# Changing a minibinder for archemetzincin, candidate by candidate

The target is archemetzincin from an Ignavibacteria bacterium.

Target sequence: MPQAAILLINFNSSLIIPAIEDNLKKKFNLISDLIIPDIDLRNYYSESRDQYYSTKLIEFSLNKYSHYDKILSLTDFDLYVPVLTFVFGEAQLNGKAAIVSAHRLYPEFYGLPQNDELFISRLIKEINHELGHTYGLRHCLDFQCVMHSSSNVDEIDIKAEDFCESCRLKIR

Starting binder: MPFGPYQQGKFNPDSKPMTIEDAENYLEMLEYVDEEARKKGLPEPNKKVKKMARAKLKKLKEEEARRNQ

The predicted pose of the binder on its target:
């Protein structure tokens, strides 16, 4: 069974980690190791944005954990890439590494009450989206496919956790 | 190497730093989806944002040319 590293980078929602591990096993046939990496986060922080550079965090994870088949970083920090105002996540296309931010997935971020079911649903969709990229999938036009590009949580909330048939057939 | 297809906020043309490679990779991602839409006879979802990103790419290339004088 291929192995994934789950890197916990300031990710504090520990009670939901078993659901994430179960999703990786059932959806991707991955057995997971939980890791809290030794990282100096100041190297990835943009003061003007109050965000962390997702691409450089991916590079860090590849440099340290390339012996895993897949590497999934999870963080409560807000992420950016230069071209965008934020990202929910980022991944290598046909590679090992992905990162997902929970920062904007919590209902509390939008002034709503805590809702763990909604939060877990959003997080799993974003995880499956980014891991889909690591298996070679690009963005999909189907609104219901997990590979559909989402600009906000409303767009995440309407799509499925699963790949559409076309995308599923492309995964090896 | 790392290719970051994004699920994401809006295009940020005023971002700093932004490299030529950043803009080129973003345009490639947008064009892939728009090409798939054209194959199906559908409107291109990224037509407007591609125009903005192309304008930024042109500006970045002009700035590089000035630095290399």
């Amino acid at each position: 069974m291929p192995q994934a590293a789950i890197l916990l980078i300031n990710f504090n929602s520990s009670l939901i980690i078993p659901a994430i591990e179960d999703n990786l096993k059932k959806k991707f046939n991955l057995i997971s190791d939980l890791i809290i990496p030794d990282i100096d986060l100041r190297n990835y922080y943009s003061e003007s944005r109050d965000q962390y550079y997702s691409t450089k965090l991916i590079e860090f994870s590849l440099n340290k954990y390339s012996h895993y088949d897949k590497i999934l970083s999870l963080t409560d920090f807000d992420l950016y890439v230069p071209v965008l105002t934020f990202v929910f996540g980022e991944a290598q296309l046909n590679g090992k590494a992905a990162i997902v931010s929970a920062h904007r997935l919590y209902p509390e971020f939008y002034g709503l009450p805590q809702n763990d079911e909604l939060f877990i649903s959003r997080l799993i969709k974003e995880i499956n989206h980014e891991l889909g990229h690591t298996y070679g999938l690009r963005h999909c036009l189907d609104f219901q496919c997990v590979m559909h590009s989402s600009s906000n949580v409303d767009e995440i909330d309407i799509k499925a956790e699963d790949f559409c048939e076309s995308c599923r057939l492309k995964i090896r | 190497m790392p290719f970051g297809p994004y699920q994401q906020g809006k295009f940020n043309p005023d971002s700093k730093p932004m490299t030529i490679e950043d803009a080129e990779n973003y345009l490639e991602m947008l064009e892939y989806v728009d090409e798939e839409a054209r194959k199906k006879g559908l409107p291109e979802p990224n037509k407007k944002v591609k125009k903005m990103a192309r304008a930024k790419l042109k500006k970045l290339k002009e700035e590089e040319a000035r630095r290399n004088q």

Every structure and binding outcome here is computed, and none is measured.

## 1. G9V/A23R

G9V/A23R, compared with the starting design, is predicted to reduce affinity sharply. Binder G9 originally makes a backbone hydrogen bond with target F86, while binder A23 only grazes target V83. The variant has no reliable pose, so its contacts are unknown. A branched valine may distort the bonded backbone, though the arginine could also contribute.

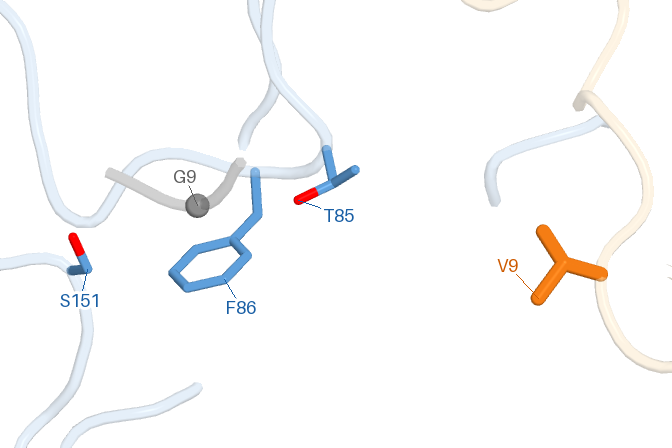
G9V on the earlier design's pose near target T85, F86 and S151, with the old side chain gray, the new one orange and target residues blue. Only one of the repeated predictions is pictured each time, with dashes for its possible hydrogen bonds; the discussion ignores those that don't recur across predictions.

## 2. Y6D/D22W

Relative to the working design, still the starting sequence, Y6D/D22W weakens the predicted association. Binder Y6 lies against target V81, L84, V87 and E90, and binder D22 against target P82. The new placement is uncertain, but aspartate plausibly suits that largely greasy patch less well than an aromatic ring. Tryptophan also adds considerable bulk.

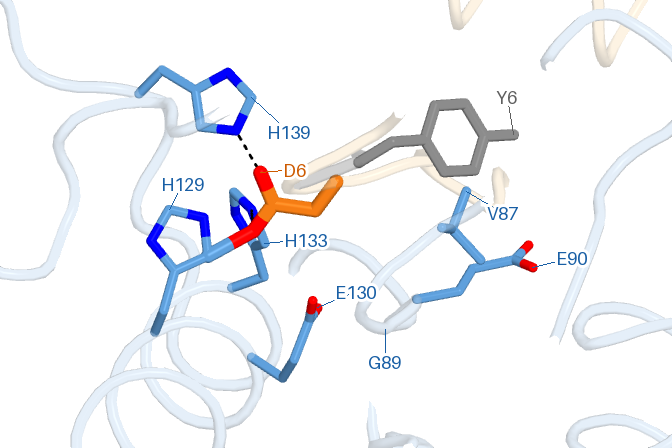
Y6D with target V87, E90, H133 and H139.

## 3. F11D/A23Q/V33I

For F11D/A23Q/V33I, the computed verdict is a large loss. Binder F11 covers target V83, which binder A23 brushes, and V33 in the binder's first helix meets target H139 and L141. No dependable pose emerges. Putting a charge beside a nonpolar valine is a likely cost, although the changes cannot be separated.

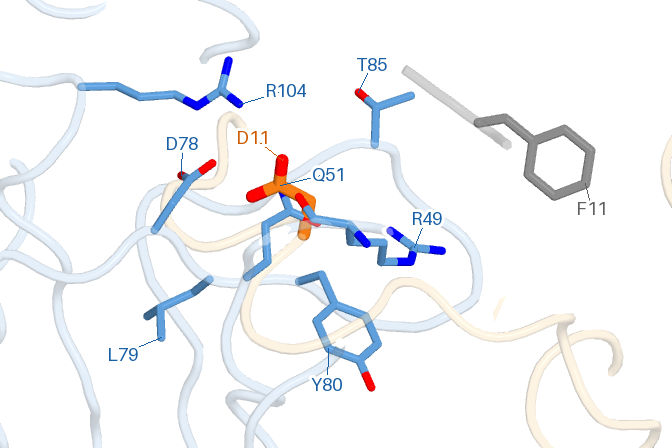
F11D on the earlier design's pose, near target R49, Y80 and T85.

## 4. Q7R/V33L

In the Q7R/V33L variant, the binder's modelled hold is much weaker. Binder Q7 hydrogen-bonds to target E126, H129, S150 and K159, and pairs its backbone with target F88. Arginine is longer and positively charged, and may not fit this polar pocket. With no trustworthy pose, leucine at binder position 33 remains equally suspect.

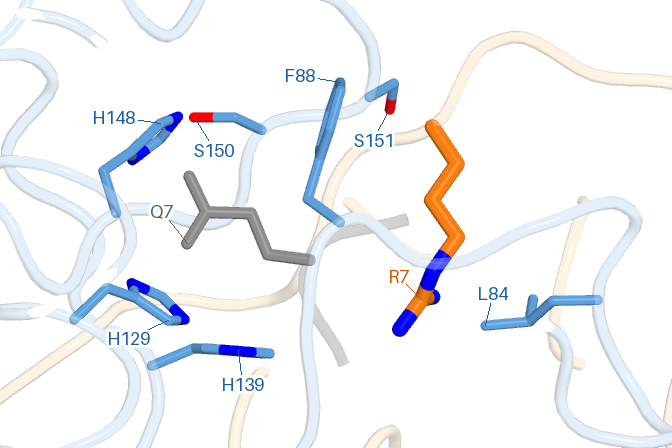
Q7R on the earlier design's pose, near target F88, H129 and S150.

## 5. Y32N/V33L

Next to the working design, the Y32N/V33L variant is predicted to bind far worse. These helix positions originally rest on target R138, H139 and L141. Asparagine lacks the broad ring that tyrosine offers the arginine, and leucine reshapes the neighboring contact. Either could matter, but the model cannot place this binder with confidence.

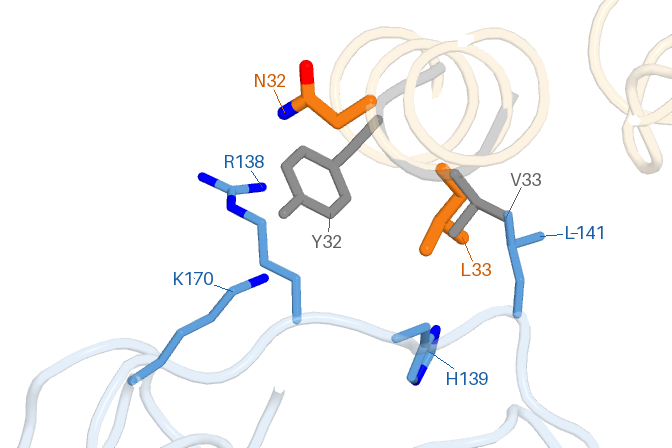
Y32N/V33L on the earlier design's pose, near target R138, H139 and L141.

## 6. P2K/F3N/Q7H

It would seem that P2K/F3N/Q7H leaves predicted affinity higher. Binder H7 keeps the glutamine's hydrogen bonds to target E126, S150 and K159, extends the backbone pairing from target F88 to G89, and adds packing against target S149 and I156. Histidine can both donate and accept hydrogen bonds, and its compact ring may fill the pocket better than glutamine or arginine.

Binder N3 settles against target I58, E90 and Q92, where phenylalanine made only glancing contact. Binder K2 finds no lasting partner, and binder Y6 leaves target V87. The gain belongs to the changes as a group, and all three enter the working design.

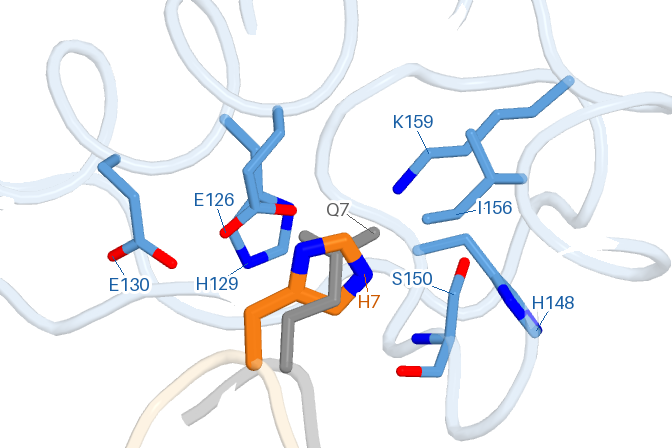
Q7H with target E126, H129, S150, I156 and K159.

## 7. Y6F/Q8E

Y6F/Q8E, compared with the new working design, is expected to reduce affinity. Binder F6 packs on target V81, L84, V87 and E90, but this position's backbone bond to target H139 disappears. Binder position 8 moves from target L84 to F86, F88 and S151, and bonds to the backbone of target N152.

Between them, binder H7 gains a bond to target H129 but loses its bond to S150 and its backbone pairing with F88. Disturbing that anchor may outweigh the new contacts.

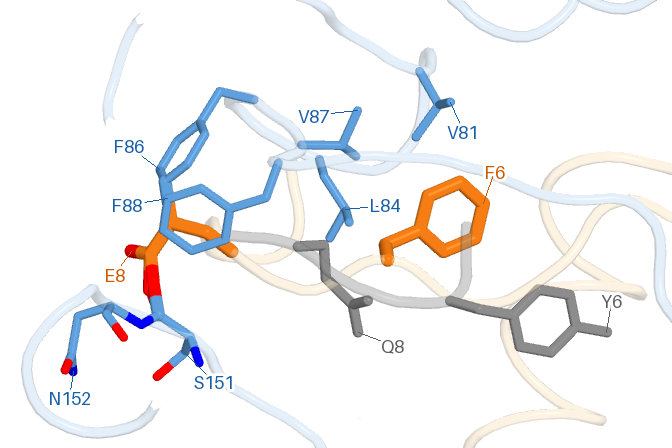
Y6F/Q8E with target V81, L84, F86, F88 and N152.

## 8. N3Q/K10Q/Y32L

Relative to the working design, N3Q/K10Q/Y32L greatly weakens the computed association. The changes affect binder N3's fit against target I58, E90 and Q92, the ring on target R138, and binder K10, whose backbone bonds to target T85. The resulting pose is unreliable. Because K10 bonds through its backbone, its contacts give no clear reason to prefer lysine.

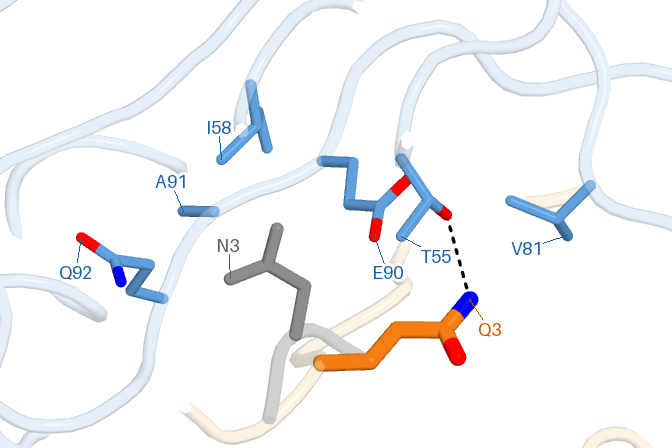
N3Q with target I58, E90 and Q92.

## 9. Q8Y/K10V/V33Y

The predicted verdict on Q8Y/K10V/V33Y is a heavy loss. Binder Q8 lies on target L84 and binder V33 on target H139 and L141, and tyrosines could crowd both sites. Valine may also alter how the binder's backbone meets target T85. Without a credible pose, these remain guesses.

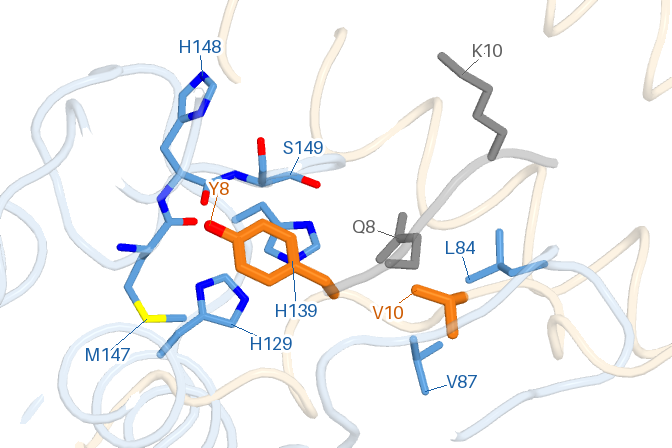
Q8Y/K10V on the earlier design's pose, near target L84, V87 and H139.

## 10. Q8T/K10L/D22E

In the Q8T/K10L/D22E variant, the predicted hold on the target is far weaker. The original residues contact target L84, T85 and P82, respectively, and the variant's placement is unresolved. Glutamate, threonine and tyrosine have now all accompanied losses at binder position 8, so bulk alone is an unlikely explanation. Glutamine's flexible, neutral side chain may suit it best.

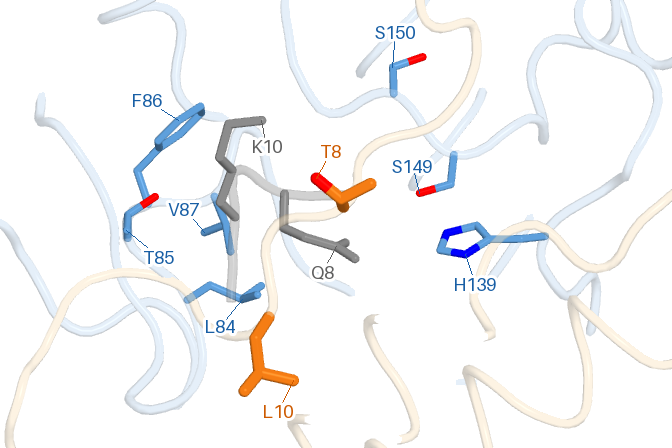
Q8T/K10L on the earlier design's pose, near target L84, T85 and F86.

## 11. P17D/K40R

Next to the working design, the P17D/K40R variant is predicted to bind better. Binder P17 only skims target P82, whereas D17 packs against it and forms a salt bridge with target R49. Binder R40 rests on target L141, which the lysine hardly reached. Charge pairing and fuller packing could each help, though binder M1 loses contact with target Q92. Both changes join the working design.

The binder's N-terminal loop also sits differently in this model. Binder Q8 now occupies the pocket at target E126, H129 and S150, while binder H7 lies on target V81, L84 and E90. Binder Y6 pairs its backbone with target A91 and packs on L93, H133, R138 and H139. The new local contacts do not explain this shift.

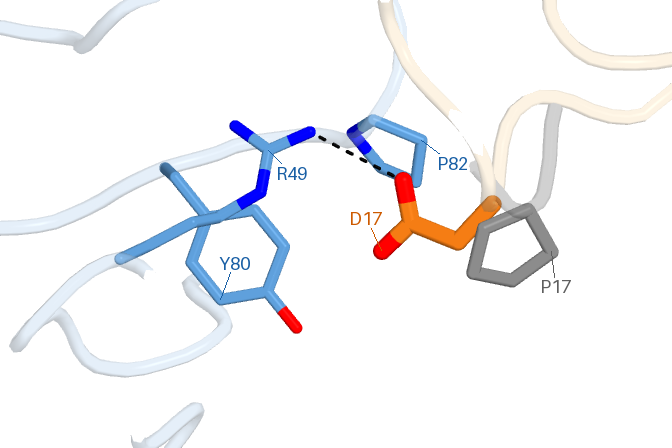
P17D with target R49, Y80 and P82.

## 12. N3I/P5D/Y6N

It would seem that N3I/P5D/Y6N leaves predicted affinity about where it was. Binder N6 gives up the tyrosine's packing and backbone pairing, and binder position 3 stays peripheral. However, binder position 5 moves from target T55 and E90 to H133 and H139, with the aspartate hydrogen-bonding to H139. Binder E28 gains a salt bridge with target R138, while binder P45 leaves target L141. Gains and losses may cancel, and the working design stays as it is.

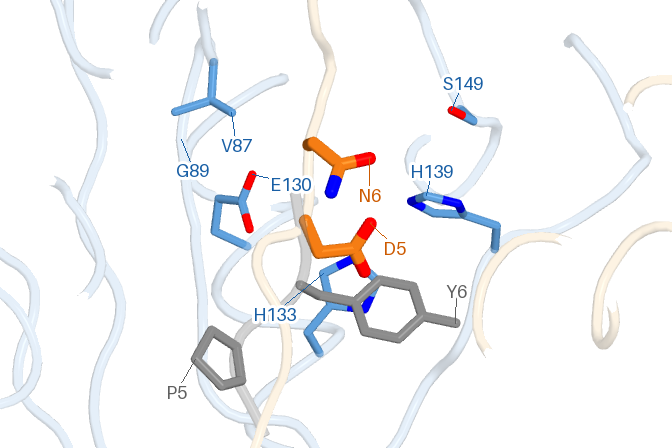
P5D/Y6N, with the old binder laid onto the new pose, near target E130, H133 and H139.

## 13. M1I/N3S/D17F

M1I/N3S/D17F, compared with the working design, is predicted to lower affinity. Binder positions 1 and 3 have little target contact before or after. Binder F17 cannot form the salt bridge with target R49 and only grazes target P82. Losing the charge pair is the likeliest cause, consistent with aspartate faring better than proline here.

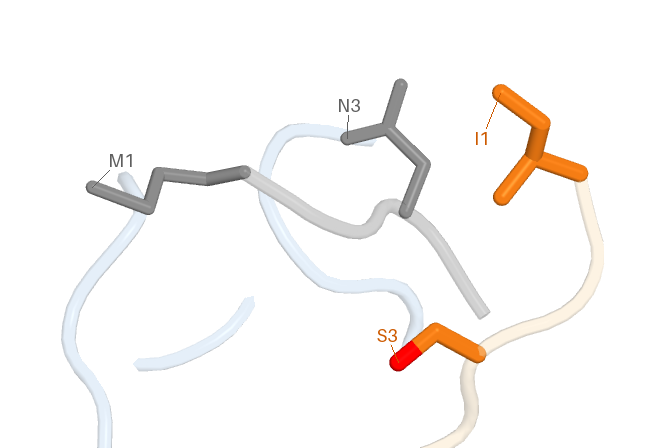
M1I/N3S, with the old binder laid onto the new pose and no target residue near enough to draw.

## 14. K10F/N12A/M18L

Relative to the working design, K10F/N12A/M18L weakens the modelled association. Binder A12 keeps the backbone bond to target V83 and the packing on L84 and T85, and binder L18 still covers target P82 and V83. Binder F10, however, loses the backbone bond to target T85. The bridge from binder D17 to target R49 also goes, as does binder P45's contact with target L141, suggesting effects beyond the changed sites.

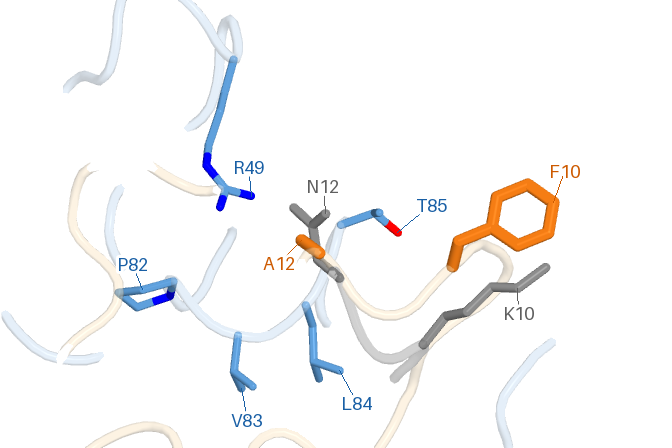
K10F/N12A with target R49, V83, L84 and T85.

## 15. G9L/S15D/Y32F

For G9L/S15D/Y32F, the computed verdict is a large loss. Binder G9 now makes only light contact, and L9 reaches target S149. Binder D15 trades serine's hydrogen bonds to target R49 and the P82 backbone for a salt bridge with R49 and packing on P82. Binder F32 stays on target R138.

Binder P5, Q8 and E28 even gain contacts, so the contacts do not explain the drop. As with valine earlier, replacing glycine may restrict the loop's shape.

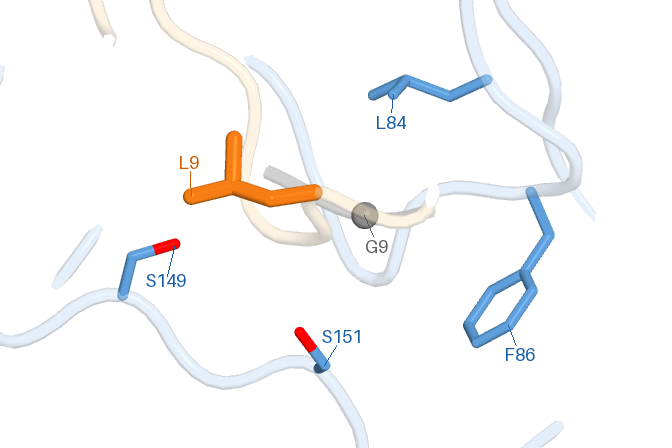
G9L with target L84, F86, S149 and S151.

## The resulting design

The best design overall is candidate 11, which carries P2K/F3N/Q7H/P17D/K40R. It has a confidently modelled interface and is predicted to bind far better than the start.

Final binder: MKNGPYHQGKFNPDSKDMTIEDAENYLEMLEYVDEEARKRGLPEPNKKVKKMARAKLKKLKEEEARRNQ

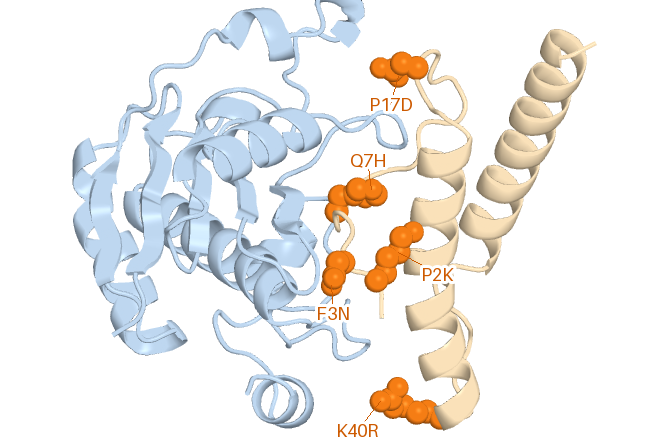
The final complex, with the target pale blue, the binder pale orange and side chains that differ from the start as orange spheres.

## What this target wants

The predictions favor an extended binder loop that pairs its backbone with target V83, T85, A91 and L93. They favor histidine at binder position 7 and glutamine at 8, with one of these polar side chains filling the pocket at target E126, H129 and S150. Glycine at 9 and lysine at 10 look worth keeping. Tyrosine at 6 packs broadly, but may be replaceable when its neighbors change too.

At target R49, the models favor serine at binder position 15 and aspartate at 17. Nonpolar surfaces from binder M18 and Y26 cover target P82, V83 and L84. Along the helix, the favored arrangement has binder Y32 on target R138, a compact V33 on H139 and L141, and A37 and R40 on L141.

The predictions argue against side chains at binder position 9, arginine at 7, aspartate at 11, larger residues at 33, and giving up the charge at 17. Every candidate combines several changes, so each of these preferences is an inference.